# A minibinder against a Burkholderiales lipocalin-like protein

The target is a lipocalin-like domain-containing protein from Burkholderiales.

Target sequence: MDSARLFGRWQAQFDAGAGGTPTQAALQLERNQQFGGSLSGTITRDAAKAQVAGDVDNGVFTLEESSDGNAITATWTGQIVEGSCGREIRGVWKSVPGHTEHDFVLRKQANWQ

Starting binder sequence: MTEEEKEIIEGLAYLYENYKELGKKETLREIREYYFRVQNLVDDKEIKELAFSMIKKIMERLQ

Predicted structure:
Amino acid sequence: MDSARLFGRWQAQFDAGAGGTPTQAALQLERNQQFGGSLSGTITRDAAKAQVAGDVDNGVFTLEESSDGNAITATWTGQIVEGSCGREIRGVWKSVPGHTEHDFVLRKQANWQ
Amino acid sequence: MTEEEKEIIEGLAYLYENYKELGKKETLREIREYYFRVQNLVDDKEIKELAFSMIKKIMERLQ
Repeated sequence: MDSARLFGRWQAQFDAGAGGTPTQAALQLERNQQFGGSLSGTITRDAAKAQVAGDVDNGVFTLEESSDGNAITATWTGQIVEGSCGREIRGVWKSVPGHTEHDFVLRKQANWQ
Repeated sequence: MTEEEKEIIEGLAYLYENYKELGKKETLREIREYYFRVQNLVDDKEIKELAFSMIKKIMERLQ
């Protein structure tokens, strides 16, 4: 799978978490300028932004999230849904401290700007 | 060179020498943390470019 299909805006939807865990986030992915076969971008939850970087390899999607720009604070592992033409990804989000897990769905957004 | 920059360069050098013992999965994880640190904490352009070049070389070795 060519990572270029994954560039753009995505809406992340998580399973319901206890205690006010956000159920949605906006993800912007682009070509990593340092490593052209990789992904980088930002994830936004309400007013908070975090950096992300990751890869797609043989249909497997991996993304590391850093809210402080120093340490990995969450990981995403998933697969591109067969038949979605690269527009839907499903997997598990894990916080690094605390070991919280949530299932996620990423759906690529239309370019209506 | 700042202490943070020195720590990053030394850590990447260690990783380059030891990635076979750590294994691919653990090496990639450590590389990603260095990527964030270099991006956000290294201001000197030459040191930043060196660090990214070291990360790239390690990634090439893992393929």

All structures and effects on binding are computed, not measured.

## Step 1: Y35W

Swapping in Y35W is predicted to weaken binding. The binder's Y35, on helix 2, rests against target residues N32, F35 and A53. With tryptophan there, the binder cannot be placed reliably on the target. The larger indole may not fit the space that suits a phenol ring. The starting design remains the running best.

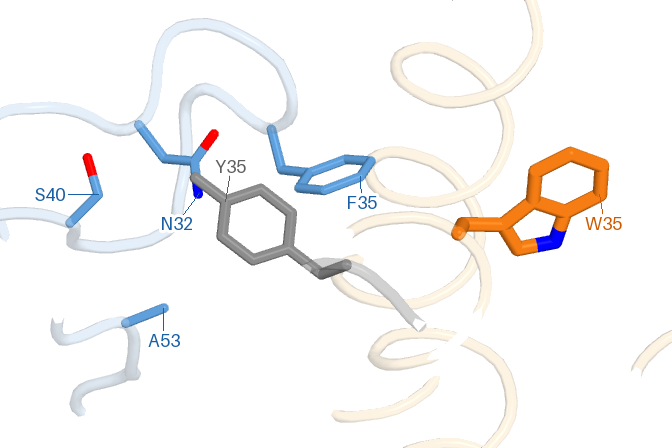
Y35W overlaid on the earlier pose, with the old side chain gray, the new one orange and target residues N32, F35, S40 and A53 blue. These views use one predicted model apiece and draw its polar contacts as dashes; the text counts only contacts that most of the models share.

## Step 2: F36H and N40Q

In the F36H/N40Q variant, the binder's predicted hold on the target is weaker. On helix 2, F36 covers target Q51, V52, A53, E64, S66 and I72, while N40 hydrogen-bonds to target Q51 and the backbone of G69. The variant has no dependable bound model. Histidine is more polar than phenylalanine and glutamine is longer than asparagine, so either could be responsible. Neither is kept.

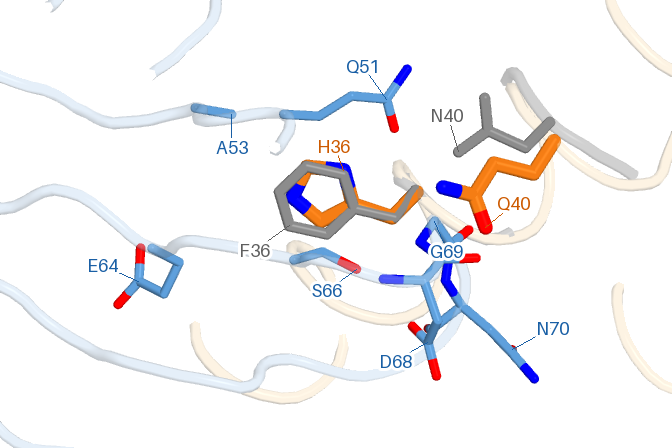
F36H and N40Q overlaid on the earlier pose, near target Q51, A53, E64, S66 and G69.

## Step 3: E33L

The E33L form of the binder is predicted to grip the target far more tightly. E33, on helix 2, lies against target loop residues A71 and I72 and hydrogen-bonds to the I72 backbone. Leucine gives up that bond but touches both residues, whose nonpolar side chains probably suit it better than they suit a carboxylate.

Elsewhere, binder R29 now meets target I72, binder Y35 meets target S40, and binder F36 meets target G69, although binder N40 loses its bond to the G69 backbone. The variant becomes the running best.

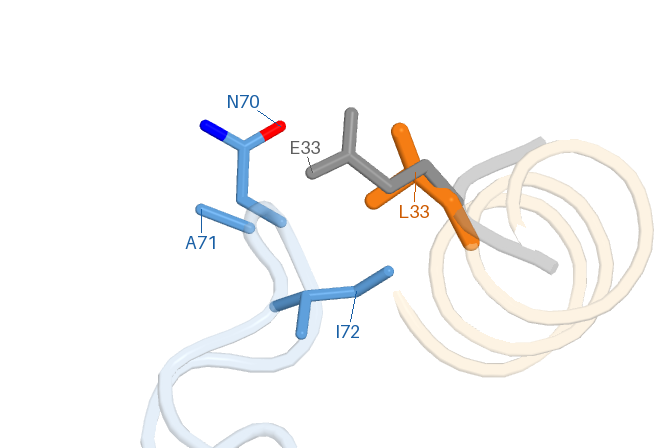
E33L beside target N70, A71 and I72.

## Step 4: L33V

The modelled complex with the L33V variant holds together far less tightly than the running best. Valine keeps the contact with target I72 but loses A71, apparently being too short to span both. Binder Y35 also parts from target S40, and binder N40 trades its packing against target G69 for a bond to that residue's backbone. Leucine stays.

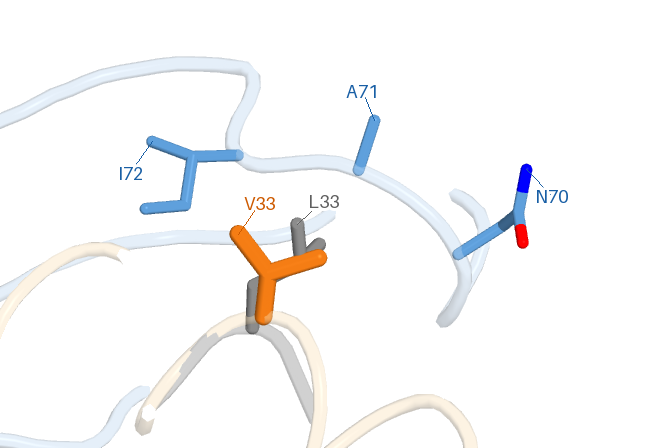
L33V beside target N70, A71 and I72.

## Step 5: L33F

With L33F, predicted binding goes down sharply. Phenylalanine keeps target A71 and loses I72, the reverse of valine. Again binder Y35 leaves target S40, and binder N40 regains its bond to the target's G69 backbone. Hydrophobicity alone seems insufficient here: of the three nonpolar side chains, only leucine touches both loop residues, and it is retained.

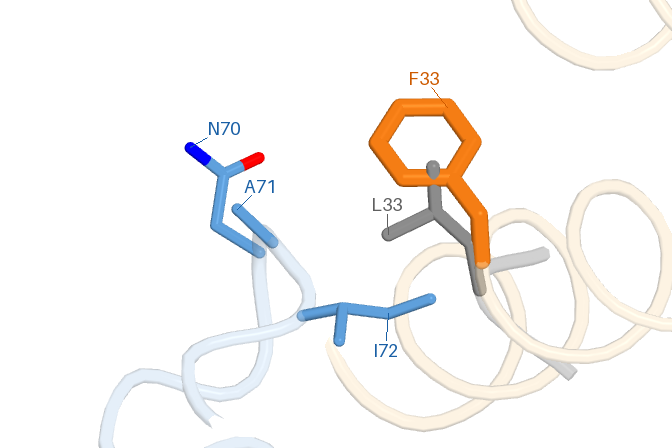
L33F beside target N70, A71 and I72.

## Step 6: R37F

Swapping in R37F is expected to leave a much weaker binder. In the running best, R37 on helix 2 lies along target N70 and hydrogen-bonds to both its side chain and its backbone. The variant yields no trustworthy pose. A phenyl ring can make neither bond, which plausibly accounts for the loss, and arginine stays.

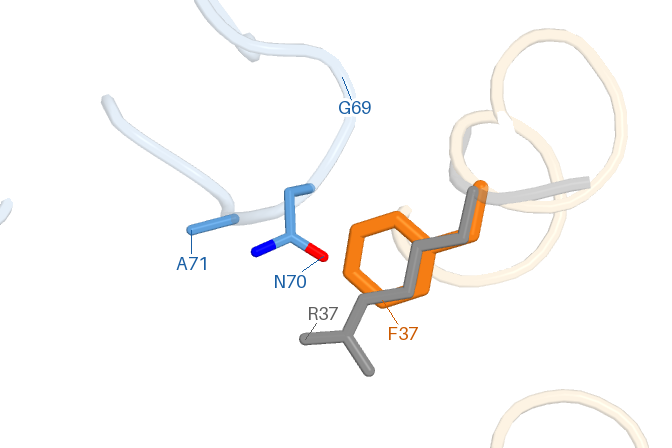
R37F overlaid on the earlier pose, near target G69, N70 and A71.

## Step 7: Y35V

In the Y35V variant, the binder's computed hold on the target is far weaker. The tyrosine reaches target N32, F35, S40 and A53, whereas with valine the binder's placement is uncertain. A short, branched side chain probably cannot cover this patch, and valine is also a relatively poor helix former. The substitution is dropped.

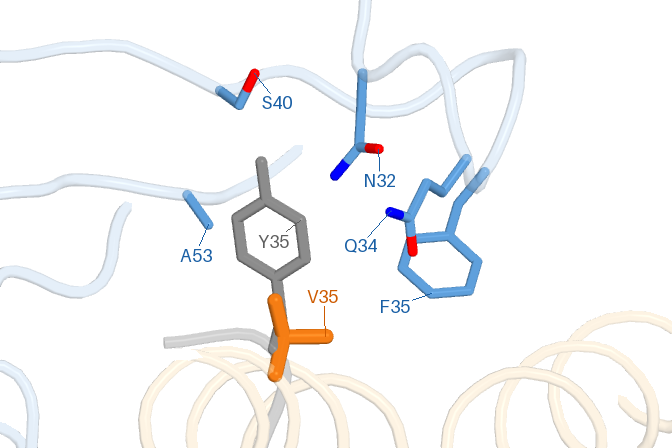
Y35V with target N32, Q34, F35, S40 and A53.

## Step 8: N40L

The N40L form is predicted to grip the target much less tightly. Binder N40 hydrogen-bonds to target Q51 and sits against G69. Leucine touches target Q51 and D68, but its side chain cannot form a hydrogen bond.

Along the helix, binder F36 gains target I72, while binder R29, R32 and Y35 lose target I72, G54 and S40, respectively. A small polar residue here appears to help seat the whole helix, and N40 stays.

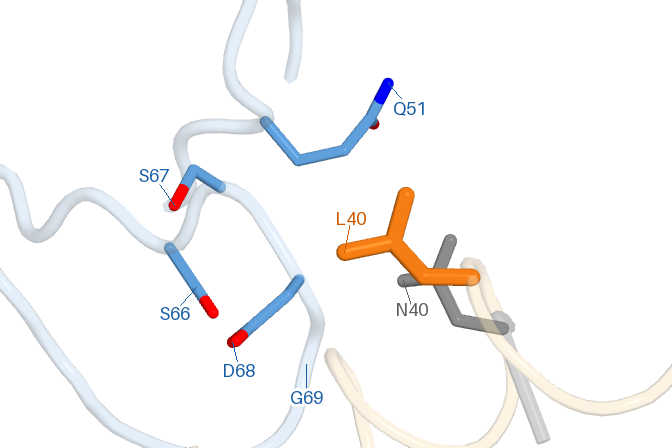
N40L with target Q51, S66, S67, D68 and G69.

## Step 9: Y35M

The complex between the target and the Y35M variant is modelled as far less tight than the running best. Methionine holds on to target F35 alone, giving up N32, S40 and A53. Binder F52 gains a contact with target F35 and binder N40 bonds to the target's G69 backbone, but these do not compensate. A flexible chain seems a poor replacement for the broad ring, so tyrosine remains.

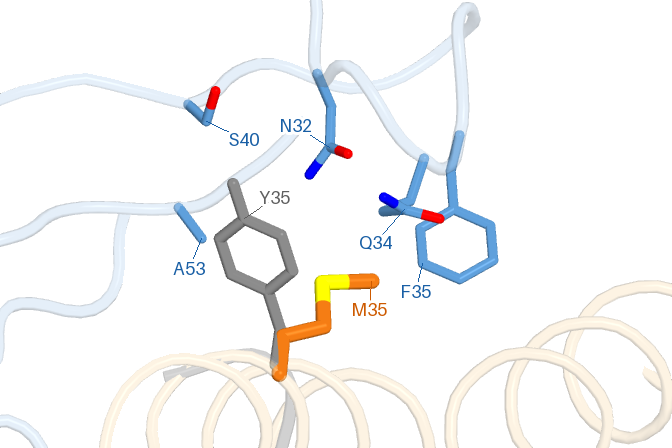
Y35M with target N32, Q34, F35, S40 and A53.

## Step 10: N18H and Q39M

With N18H and Q39M together, predicted binding stays about where it was. Binder position 18, on helix 1, has no lasting contact with the target in either form, and position 39, on helix 2, only grazes target Q51 before and after. A hydrogen bond appears between binder R32 and target T62 without evident benefit. Neither substitution is carried forward from this step.

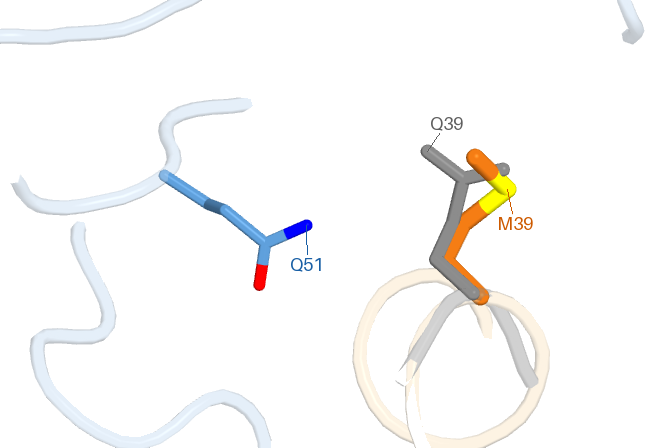
Q39M beside target Q51.

## Step 11: F36M and R37H

Swapping in F36M and R37H is predicted to weaken binding greatly. Binder F36 spreads over target Q51, V52, A53, E64, S66 and G69, and its neighbor R37 bonds to target N70. No reliable arrangement emerges for the variant. Methionine lacks the flat ring and histidine lacks arginine's reach, but their effects cannot be separated. Both are discarded.

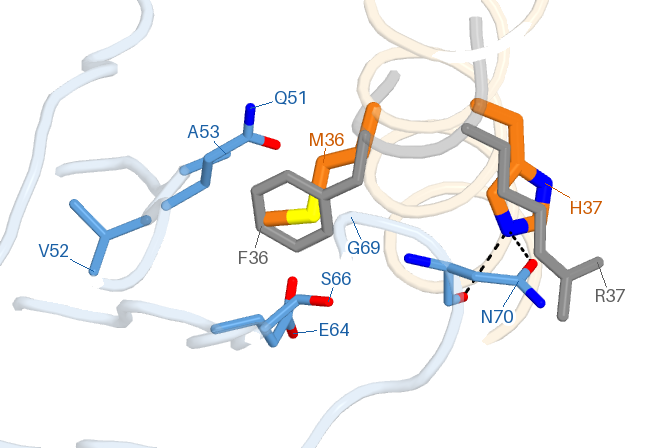
F36M and R37H with target Q51, V52, A53, E64, S66, G69 and N70.

## Step 12: F36T

In the F36T variant, the binder's predicted hold is much weaker. Changing this residue alone is enough to leave the bound position in doubt. Phenylalanine lies across the target strands that carry Q51 to A53 and E64 to S66, a surface that small, polar threonine presumably cannot cover. F36 is kept.

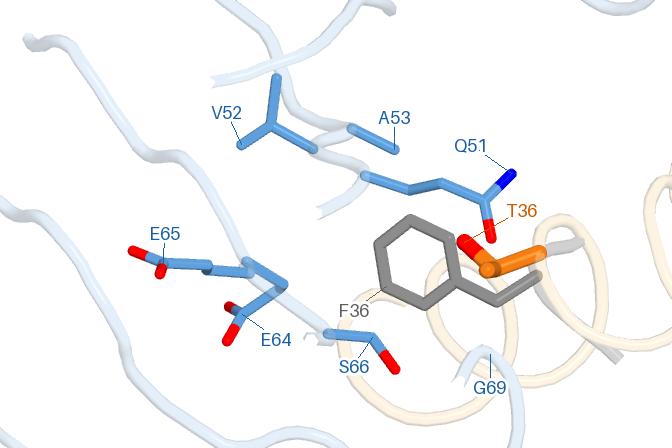
F36T overlaid on the earlier pose, near target Q51, V52, A53, E64, E65, S66 and G69.

## Step 13: L28K and Q39M

The L28K/Q39M form of the binder is predicted to grip the target more tightly. L28, on helix 2, makes no persistent contact, but lysine there forms salt bridges with target D55 and D57. Binder K24 also pairs with target D57, while binder M39 only brushes target Q51, as the glutamine does.

Charge pairing with this acidic strand is the likelier source of the gain, since Q39M brings no clear change alongside N18H in step 10, although L28K is not tested alone. Both substitutions enter the running best.

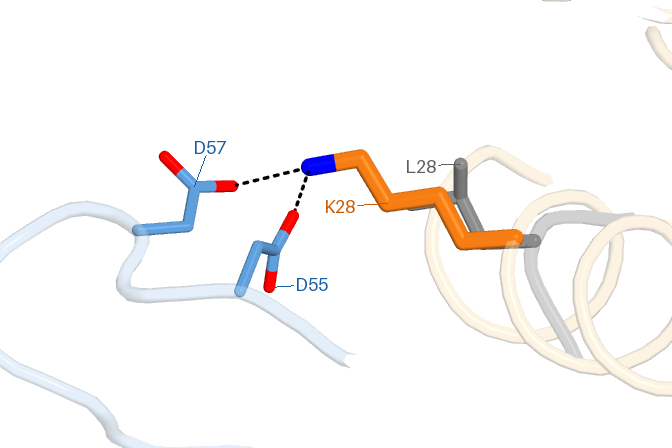
L28K beside target D55 and D57.

## Step 14: V42I

The modelled complex with the V42I variant is about as tight as the running best. Position 42 lies in a binder loop, where neither valine nor isoleucine steadily touches the target, so the extra carbon probably has nothing to add to the interface. Valine stays.

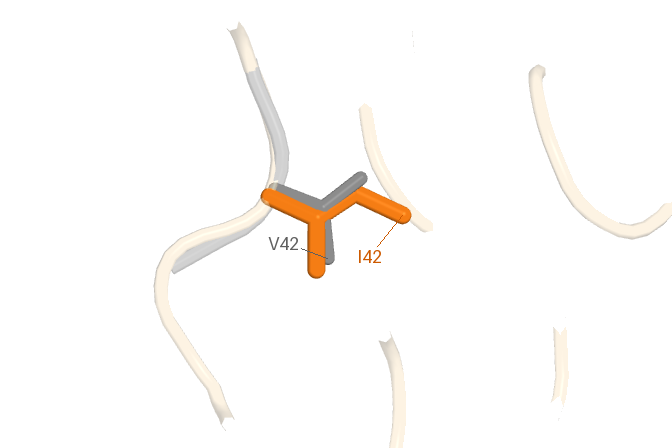
V42I, with no target residue near enough to be drawn.

## Step 15: F52Y

With F52Y, predicted binding stays roughly level. On the binder's helix 3, either ring rests against target Q34 and F35, and the added hydroxyl makes no hydrogen bond to the target. Binder M39 settles against target Q51 to little effect. The position appears to accept both aromatics, and the running best keeps F52.

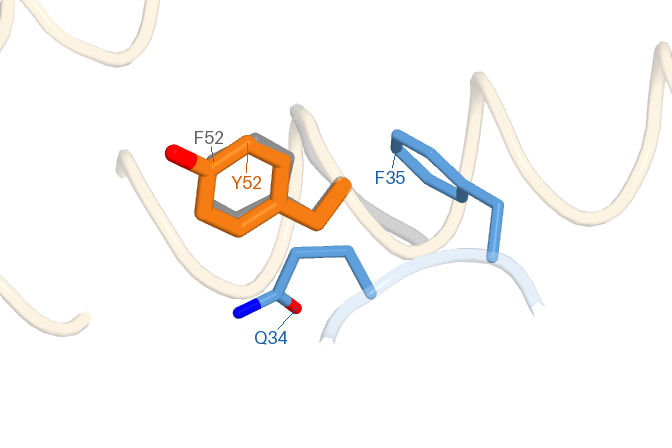
F52Y beside target Q34 and F35.

## Step 16: R32S and F52H

Swapping in R32S and F52H is expected to leave a weaker binder. R32, on helix 2, lies over target A53, G54 and E64 and forms salt bridges with D55 and E64. Serine retains only a contact with E64. Binder H52 keeps target Q34 and adds a hydrogen bond to it but loses target F35, and binder K28 gains packing against target D55.

The lost salt bridges are a plausible cause, though the histidine may contribute. Neither substitution is kept.

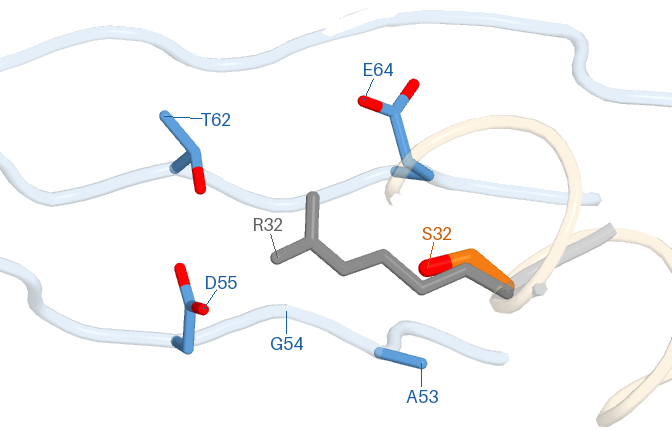
R32S with target A53, G54, D55, T62 and E64.

## Step 17: Y35K and M59I

In the Y35K/M59I variant, the binder's computed hold is far weaker. The variant cannot be positioned with confidence, so its contacts are unknown. In the running best, M59 on helix 3 only skims target S38, whereas Y35 engages target N32, F35, S40 and A53. The earlier replacements of this tyrosine make its loss the main suspect, without clearing M59I. Both are dropped.

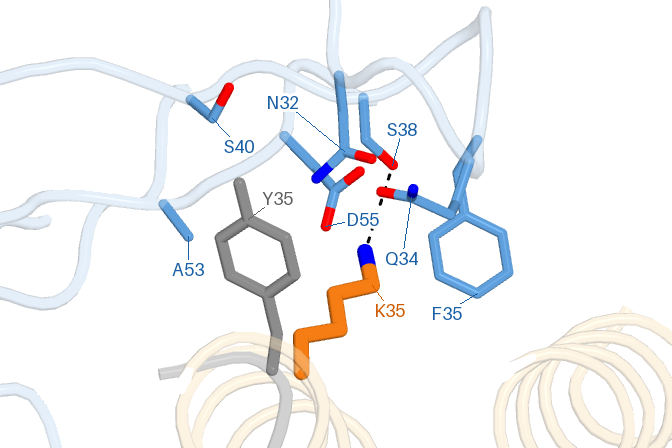
Y35K with target N32, Q34, F35, S38, S40, A53 and D55.

## Step 18: K56R

The K56R form is predicted to grip the target more tightly. K56, on helix 3, makes only glancing contact with target F35. Arginine lies against that residue and hydrogen-bonds to the backbone of target Q34, while binder F36 adds a contact with target E65. The charge is unchanged, so the gain probably comes from arginine's reach and its flat, hydrogen-bonding guanidinium group. K56R is carried forward.

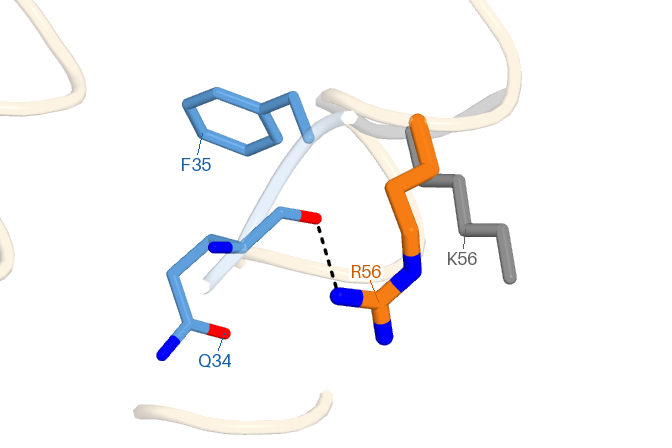
K56R beside target Q34 and F35.

## The final design and what the target favors

The best design overall carries L28K, E33L, Q39M and K56R, and its predicted binding is far better than that of the starting design.

Final binder sequence: MTEEEKEIIEGLAYLYENYKELGKKETKREIRLYYFRVMNLVDDKEIKELAFSMIRKIMERLQ

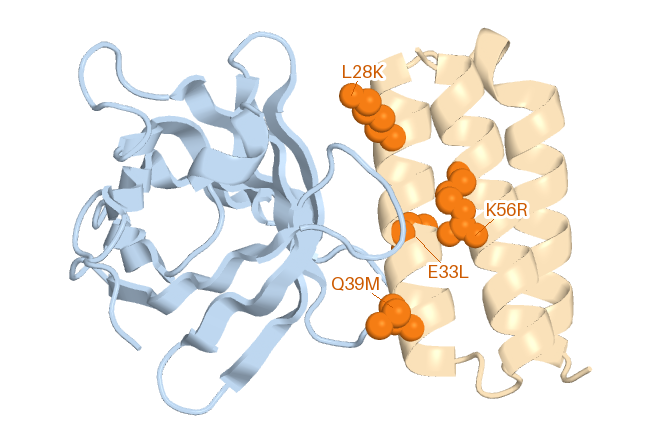
The final complex, with the target pale blue, the binder pale orange and the side chains that differ from the start as orange spheres.

The predictions favor an interface carried by the binder's helix 2, with three closely fitted side chains at its center. Leucine at 33 spans target A71 and I72, tyrosine at 35 covers target N32, F35, S40 and A53, and phenylalanine at 36 lies across the target's strands.

Around this center they favor polar partners: arginine at 37 for target N70, asparagine at 40 for target Q51, and the positive side chains K24, K28, R29 and R32 facing the target's acidic D55, D57 and E64. On helix 3, phenylalanine or tyrosine at 52, isoleucine at 55 and arginine at 56 meet the target loop containing Q34 and F35. The substitutions tried at binder positions 18, 39 and 42 appear to matter little.

The predictions argue against valine or phenylalanine at 33, tryptophan, valine or methionine at 35, and threonine at 36. They also disfavor trading the hydrogen bonds at 37 and 40 for nonpolar bulk and, less certainly, removing the charge at 32.